# Talking to a Mixed Surface: Tyrosines, Charges and a Flexible Tail

The chemical problem here is a site that asks for several things at once. Greasy patches of valine, leucine and proline lie beside arginine, lysine and histidine, and between them run loops and a chain end whose backbone can still form hydrogen bonds. A binder that is only oily leaves the polar groups unsatisfied, and one that is only charged has nothing to offer the oily ones.

The target was a LuxR family transcriptional regulator from Intrasporangium, possibly just one domain of it. LuxR family proteins are best known as bacterial regulators of gene expression.

Target sequence: MTEGQAPSQVHSLGDLVPVSSRHHDAASAGIVDLAEAAREAIEAARASKHGKGTRVLWTGPHQRLVVVGLTAGAKLAEHASPPAASLQVLAGTVRLCAGDEAEWVVRSGEVVAIPPERHAVDAVTESAFVLTVSLDPHGAL

The binder was a small helical protein of 76 residues.

Starting binder sequence: MNLTDDEIFDLVVKAYKAGGYGNIRAEIDSNPNYSPEEREEAYAVLEYAFRFMYDNLGDSTPEEAFRDYVARRAAR

Modelled complex:
Amino acid sequence: MTEGQAPSQVHSLGDLVPVSSRHHDAASAGIVDLAEAAREAIEAARASKHGKGTRVLWTGPHQRLVVVGLTAGAKLAEHASPPAASLQVLAGTVRLCAGDEAEWVVRSGEVVAIPPERHAVDAVTESAFVLTVSLDPHGAL
Amino acid sequence: MNLTDDEIFDLVVKAYKAGGYGNIRAEIDSNPNYSPEEREEAYAVLEYAFRFMYDNLGDSTPEEAFRDYVARRAAR
Repeated sequence: MTEGQAPSQVHSLGDLVPVSSRHHDAASAGIVDLAEAAREAIEAARASKHGKGTRVLWTGPHQRLVVVGLTAGAKLAEHASPPAASLQVLAGTVRLCAGDEAEWVVRSGEVVAIPPERHAVDAVTESAFVLTVSLDPHGAL
Repeated sequence: MNLTDDEIFDLVVKAYKAGGYGNIRAEIDSNPNYSPEEREEAYAVLEYAFRFMYDNLGDSTPEEAFRDYVARRAAR
């Protein structure tokens, strides 16, 4: 089922950052090329015996971002939900499952909020997605 | 301030088996047996367990998380 078109105010990454004179120095500005990260995560997944590869993008006291690559049919096994999380698909298609019968088929370019329940992710196709996790920093550190 | 190590481990195990963070947070919120200091420590343990769990993307055990928590606490 096709969603209605958004207004034409969408800005691409190319519109926001002039790239004609910049070299691809991934470490120089903390900027991550998500297409490259997705490819790397998938390559790692292909080399893994469980079909899962990861590239951590950011880890802080309040938030963690990771790109997860999965070969077709690979899974993130069921586990407890964090305070908040979302799953944004960069390539391929995944199925998010939670509770008894809830499932969401999430395609490239789509994002879903992870429900506050135990959940698992199945790769329908070879895929890569950004997993964003909010953390509760309440505690003695 | 005085959860025992057994109580801390039990909380870590609960976090790993829970539906999610909110379930355990609600249990801590409503537990009448915690002093204010124990409740604050319980929250800290819960946060630590979920951080450890998500740093390892499900490839960790409550025993590992507990051992790491105790080691970090002792180093302070």

Everything that follows is computed, not measured: a structure prediction model supplied the poses, and its own rating of the interface, rather than any assay, settled each outcome. Whether any of these designs really binds is unknown. Each step altered the best design so far, which I will call the reference.

## Asp55Ser with Asp59Glu

Asp55Ser and Asp59Glu on the binder: predicted binding down versus the reference, by a plain margin. Asp55 sat in the third helix and Asp59 in the loop after it. The first change removed a negative charge, while the second kept the charge on a longer side chain. Neither the starting design nor this variant gave a pose worth trusting, so no contact could explain the drop, and the two changes could not be separated. The starting design stayed the reference.

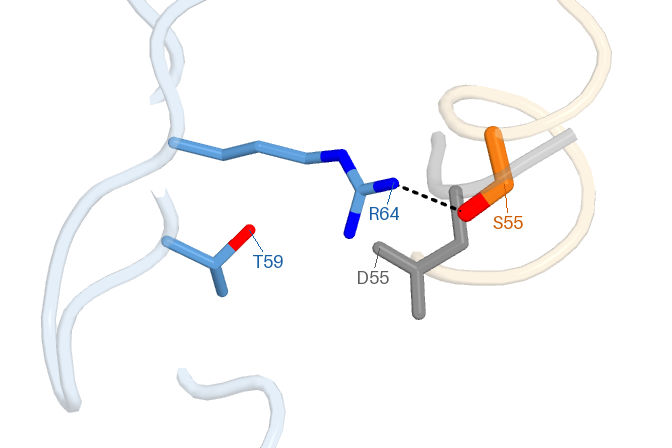
Close-up of Asp55Ser, with the old side chain in gray, the new one in orange and target residues Thr59 and Arg64 in blue. Here and below, any dashes link polar atoms that lie close in one sampled model; some don't hold up in repeat predictions, and the text doesn't count them.

## Asn31Leu with Tyr54Pro

The thing to know about Asn31Leu plus Tyr54Pro is that the pair weakened the predicted interaction with the target, again plainly. Asn31 was a polar loop residue on the binder, and Tyr54 an aromatic one in the third helix. The pose was still unreliable before and after, so the contacts were silent. Proline generally fits badly inside a helix, which may have contributed, but leucine arrived in the same step and could share the blame. The reference did not move.

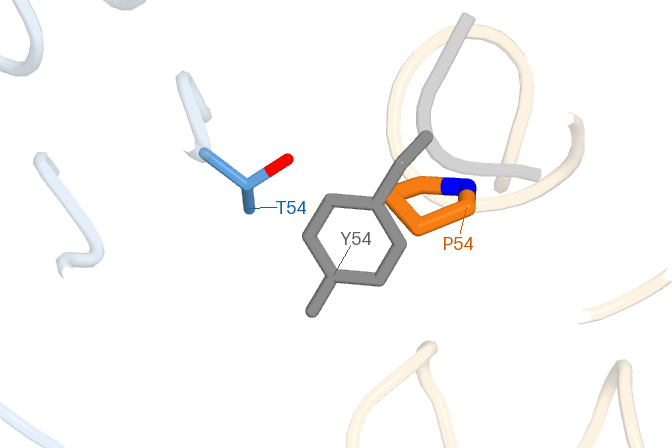
Close-up of Tyr54Pro, with the old binder laid onto the new pose and target residue Thr54 drawn.

## Arg25Lys

Binding after Arg25Lys was predicted to be stronger, a plain gain. This change in the binder's second helix swapped one positive side chain for another, slimmer one. With it came a pose that could be read: the Lys25 side chain hydrogen-bonded to the backbone of the target's Gly139 and Leu141 and rested against both. Lysine's charged amine suits exposed backbone oxygens, though arginine can serve them too, and without a dependable earlier pose the advantage of lysine remained unexplained. Arg25Lys was carried forward into the new reference.

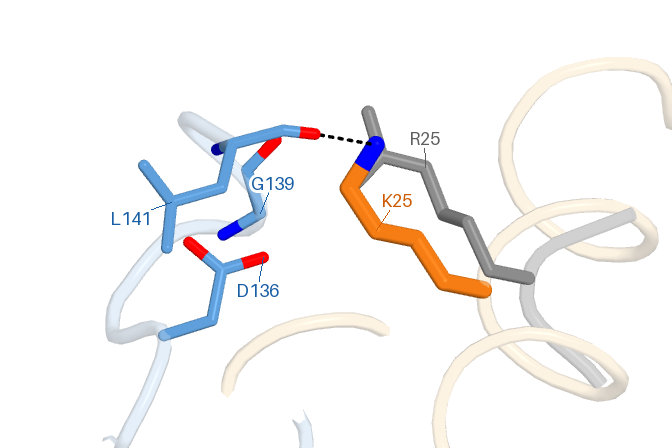
Close-up of Arg25Lys, with target residues Asp136, Gly139 and Leu141 drawn.

## Tyr43Phe

The Tyr43Phe variant was predicted to lose affinity for the target, and by a large margin. The change took a single hydroxyl from an aromatic ring in the binder's third helix. In the reference, Tyr43 lay against the target's His138 and Gly139; with Phe43, the pose could no longer be trusted. The lost polar group is the obvious suspect, but no hydrogen bond from Tyr43 had been seen, so the contacts did not show what the hydroxyl was doing. Tyr43 stayed.

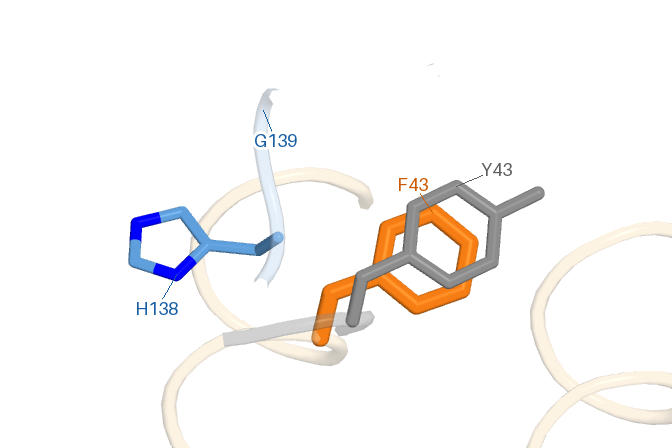
Close-up of Tyr43Phe, with target residues His138 and Gly139 drawn.

## Glu47Gly

In the Glu47Gly variant, the predicted interaction with the target was strengthened, and strongly. The change stripped a whole charged side chain from the binder's third helix. Glu47 had been pressed against the target's Asp136 and Pro137, whereas Gly47 made only light contact with Asp136 and Gly139. Nearby, Tyr48 now settled on Leu141, and the Arg51 side chain reached Pro61, packing there and hydrogen-bonding to its backbone. A likely reason is that removing the glutamate took one negative charge away from another, Asp136. Glu47Gly joined Arg25Lys in the reference.

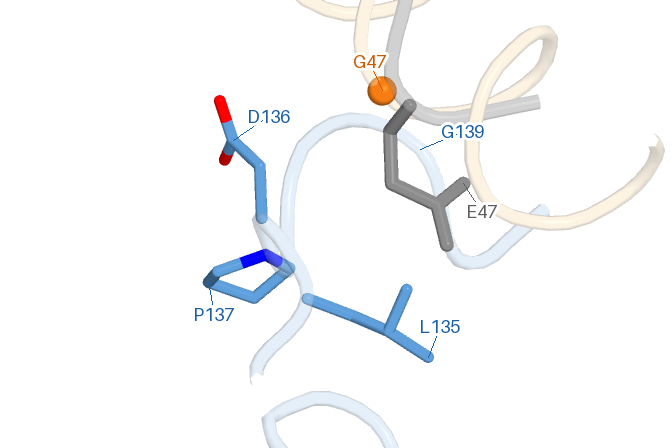
Close-up of Glu47Gly, with target residues Leu135, Asp136, Pro137 and Gly139 drawn.

## Asp55Lys

In the presence of Asp55Lys, predicted binding to the target appeared greatly diminished. This reversed the charge at a third-helix position already altered once, in company. The pose now showed what Asp55 had been doing: it formed a salt bridge with the target's Arg64. Lys55 kept only a faint touch there, and Arg51 lost its hydrogen bond to the Gly60 backbone and its packing on Pro61. Two positive charges facing each other would be expected to repel, which fits the fall. The earlier loss with serine at 55 pointed the same way, though Asp59Glu had clouded it. Asp55 was retained.

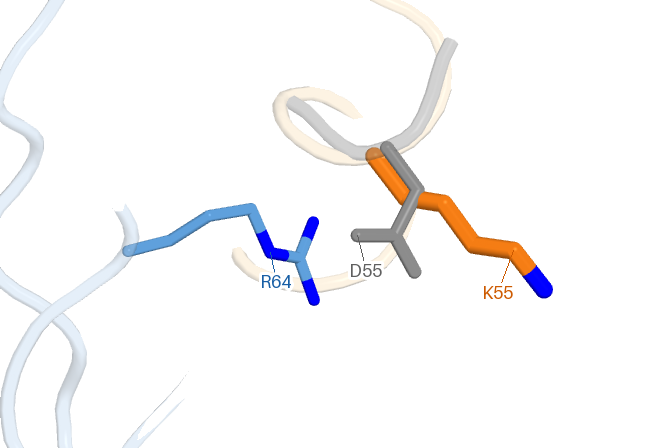
Close-up of Asp55Lys, with target residue Arg64 drawn.

## Asn23Glu with Arg73Lys

Asn23Glu and Arg73Lys on the binder: predicted binding up versus the reference, a plain improvement. The first change put a negative charge on the second helix, and the second traded one positive residue for another on the fourth. Position 23 had no lasting contact with the target before or after, and position 73 only grazed Leu141 both times. The contacts therefore did not explain the gain, nor did they say which change earned it. Both were carried forward, alongside Arg25Lys and Glu47Gly.

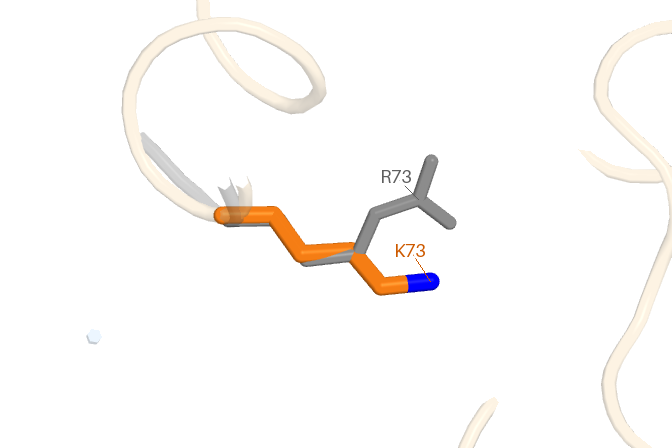
Close-up of Arg73Lys, with no target residue close enough to be drawn.

## Ala44Arg

The thing to know about Ala44Arg is that it left the predicted interaction with the target about where it was. The change placed a long, positive side chain on the binder's third helix. Ala44 had merely brushed His138 and Gly139; Arg44 lay properly against His138, and Arg51 added packing on Gly139. Against that, Leu57 let go of Val68 and Leu76. New contacts near the tail may simply have been offset by lost oily ones elsewhere. The reference kept Ala44.

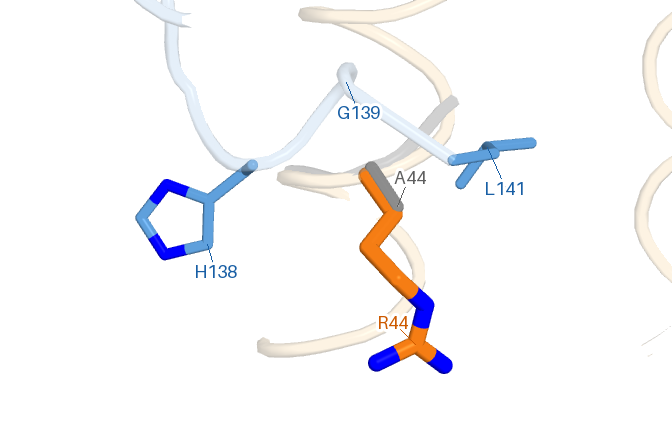
Close-up of Ala44Arg, with target residues His138, Gly139 and Leu141 drawn.

## Val70Leu

Binding after Val70Leu was predicted to be essentially the same. One oily side chain replaced another, slightly larger one in the binder's fourth helix, at a position with no steady hold on the target in either version. Leu57, some distance along the chain, lost its packing on Thr54 and Leu76, yet the prediction hardly registered it. With so mild a swap away from the contacts, a flat result was unsurprising. Val70 remained.

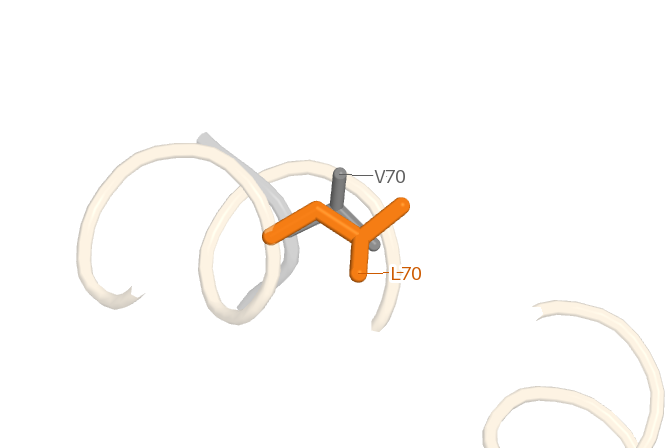
Close-up of Val70Leu, with no target residue close enough to be drawn.

## Glu38Gln

The Glu38Gln variant was predicted to keep the affinity of the reference. The change erased a negative charge near the start of the binder's third helix while preserving much the same size. Neither Glu38 nor Gln38 met the target steadily, and no other contact shifted notably. The charge seems to have had no close partner to miss it. Glu38 stayed in the reference.

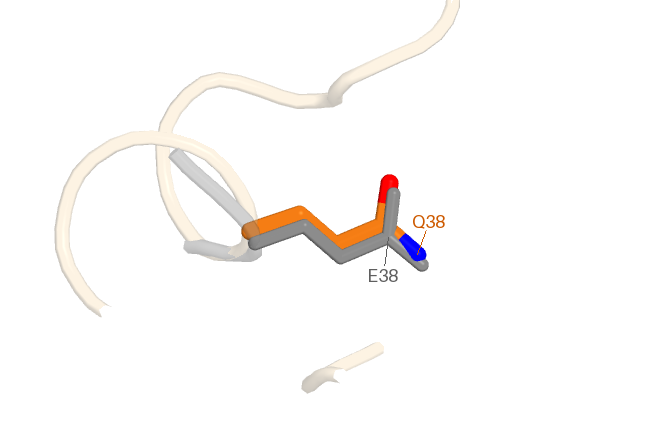
Close-up of Glu38Gln, with no target residue close enough to be drawn.

## Arg67Ala

In the Arg67Ala variant, the predicted interaction with the target was preserved. A long, positive side chain in the binder's fourth helix was cut back to a methyl group. It had not been in steady contact with the target, so there was little to lose directly. Leu57 again shed contacts, this time with Thr54 and Val68, and again the overall prediction held level. Arg67 was kept.

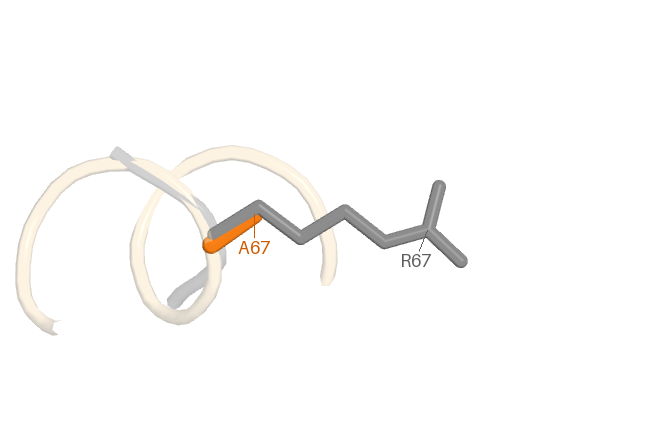
Close-up of Arg67Ala, with no target residue close enough to be drawn.

## Ala44Arg with Tyr48Phe

In the presence of Ala44Arg and Tyr48Phe together, predicted binding appeared much diminished. Both changes sat in the binder's third helix. Arg44 packed on His138 just as it had alone, when the outcome was flat, so the damage came either from Tyr48Phe or from the combination. Tyr48 had packed on the target's Leu141; Phe48 only skimmed Gly139. Phenylalanine is at least as oily as tyrosine, so a lack of greasiness does not account for this, and the contacts did not reveal why the ring moved off. Neither change was adopted.

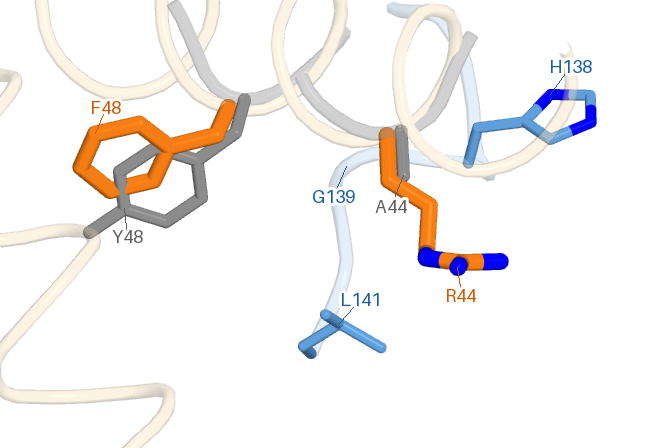
Close-up of Ala44Arg and Tyr48Phe, with target residues His138, Gly139 and Leu141 drawn.

## Tyr69Pro

Tyr69Pro on the binder: predicted binding down versus the reference, and far down. The change put a proline into the fourth helix in place of an aromatic residue. Tyr69 had packed on Leu141, and Pro69 held nothing steadily. Tyr48 lost its own packing on Leu141, and Leu57 its packing on Val68. Proline tends to disrupt a helix, which could explain why the trouble spread beyond one side chain. The reference kept Tyr69.

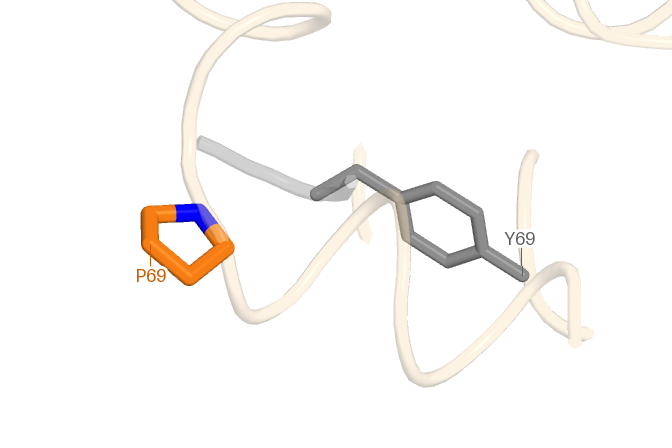
Close-up of Tyr69Pro, with the old binder laid onto the new pose and no target residue close enough to be drawn.

## Lys17Gln

The thing to know about Lys17Gln is that it left the predicted interaction with the target alone. A positive charge in the binder's first helix gave way to a neutral polar group. Lys17 had grazed the target's Arg118, and Gln17 did the same. Such a slight contact probably contributed little in either form. Lys17 stayed.

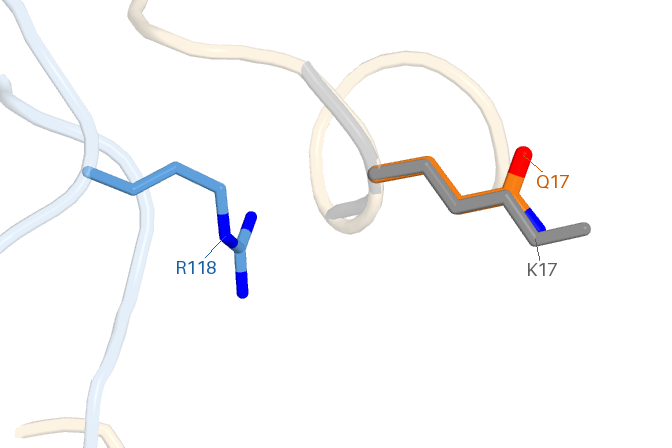
Close-up of Lys17Gln, with target residue Arg118 drawn.

## Tyr54Glu

Binding after Tyr54Glu was predicted to be much weaker. This third-helix position had been altered before, alongside another change, but now stood alone. Tyr54 was a hub: its side chain hydrogen-bonded to His79, His119 and the Ala80 backbone, and packed on His79, Pro82, Leu131 and Val133, while its own backbone bonded to Arg64. Glu54 kept only packing on Pro82 and Val133. Gly19, Arg51 and Met53 each lost a contact as well. Glutamate has no aromatic ring and brings a charge into a partly oily pocket, a likely reason for the fall. Tyr54 was retained.

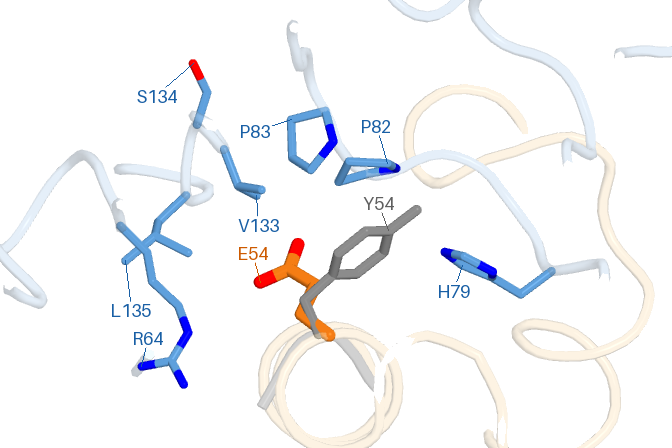
Close-up of Tyr54Glu, with target residues Arg64, His79, Pro82, Pro83, Val133, Ser134 and Leu135 drawn.

## Tyr48Glu

The Tyr48Glu variant was predicted to lose affinity for the target, by a plain margin. Here the third-helix tyrosine was replaced by an acid, with Ala44 untouched. The packing on Leu141 went, and Glu48 leaned on Ala140 instead. Arg51 also lost its hydrogen bonds to the backbone of Gly60 and Pro61, and its packing on Pro61. A charged side chain is a poor match for leucine, which probably contributed. Tyr48 stayed.

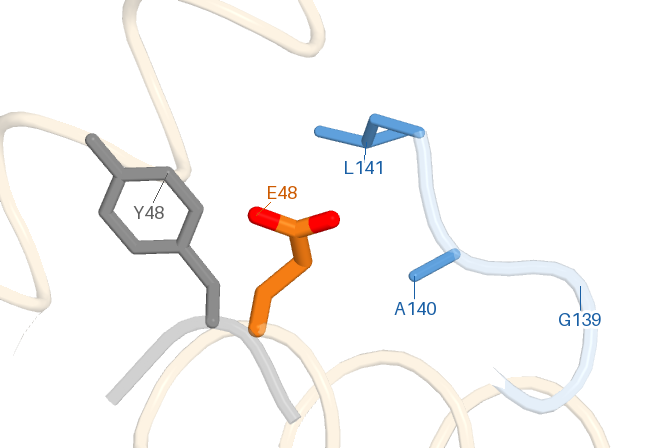
Close-up of Tyr48Glu, with target residues Gly139, Ala140 and Leu141 drawn.

## Gly20Ala

In the Gly20Ala variant, the predicted interaction with the target was preserved. The change added one methyl group in the loop between the binder's first two helices. Gly20 had lightly touched Ala80 and Ser81; Ala20 packed on Pro116 instead, while neighboring Gly19 gave up a backbone hydrogen bond to Ser81. A small oily gain may have balanced a small polar loss. Gly20 remained.

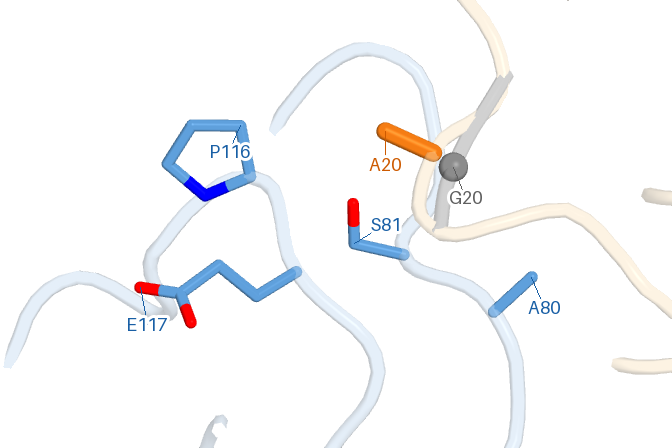
Close-up of Gly20Ala, with target residues Ala80, Ser81, Pro116 and Glu117 drawn.

## Ala18Gly with Ala44Arg

In the presence of Ala18Gly and Ala44Arg, predicted binding appeared unaffected. The first change trimmed a methyl group from the same loop, and the second returned the third-helix arginine. Residue 18 bonded to Arg118 through its backbone, and that bond survived, as it reasonably might when only the side chain changes. Arg44 again packed on His138. Tyr54 lost its hydrogen bond to His119 and Leu57 some oily packing, while Arg51 gained Gly139 and the Leu57 backbone gained Lys52. The reference was left as it stood.

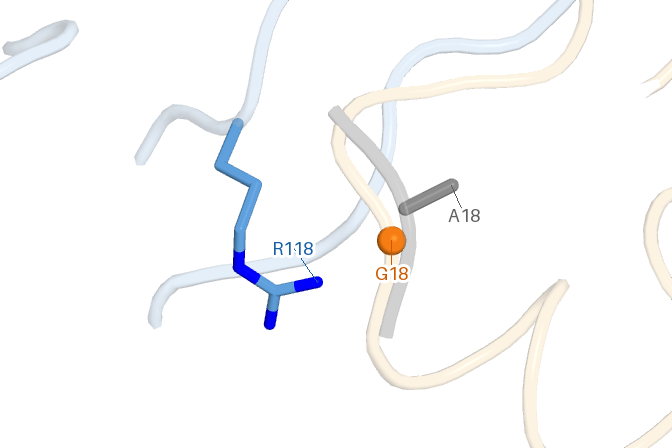
Close-up of Ala18Gly, with target residue Arg118 drawn.

## The design that stood at the end

The overall best was the reference carrying Arg25Lys, Glu47Gly, Asn23Glu and Arg73Lys. It was predicted to bind far better than the starting design, through a confidently modelled interface.

Final binder sequence: MNLTDDEIFDLVVKAYKAGGYGEIKAEIDSNPNYSPEEREEAYAVLGYAFRFMYDNLGDSTPEEAFRDYVARKAAR

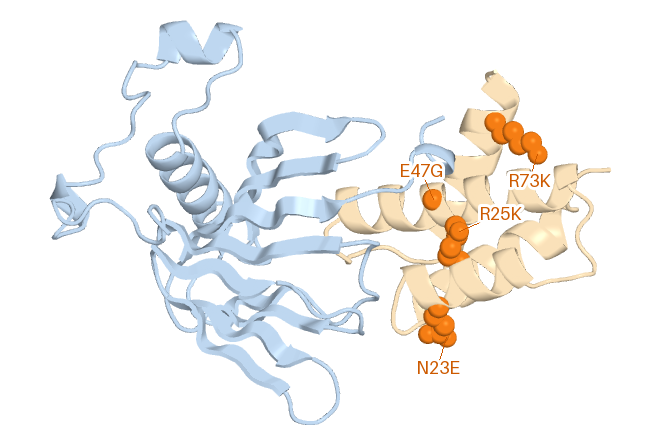
The whole final complex, with the target in pale blue, the binder in pale orange and the side chains that differ from the start as orange spheres.

## What this target wants from a binder

The predictions favor a third helix that carries most of the interface. Position 54 wants a tyrosine, whose ring and hydroxyl together serve the target's histidines, Pro82 and Val133; glutamate fell far short. Position 55 wants an acid facing Arg64, and a positive charge there is the clearest thing to avoid. Positions 43 and 48 favor tyrosine against the target's tail. Phenylalanine did badly at 43, and also at 48, although there it came with Ala44Arg.

Position 47 is better small and uncharged than acidic, beside Asp136. Arg51 was never changed, but its side chain reaches the backbone of Gly60, Pro61 and Asp136, so a long, positive residue looks worth keeping. On the fourth helix, Tyr69 packs on Leu141; only proline was tried in its place, so other aromatics remain open. Proline inside these helices is best avoided, with the caution that at position 54 it arrived with a second change.

The loop around Ala18 and Gly19 works through its backbone, binding Arg118 and Ser81, and small side chains were tolerated there. Lysine at 25 was favored over arginine, yet its contacts with the tail did not feature in the final interface, so its role is unsettled. The gain from Asn23Glu and Arg73Lys belongs to the pair. Positions 17, 38, 44, 67 and 70 accepted the changes tried with little predicted effect, which makes them reasonable places to adjust other properties of the binder.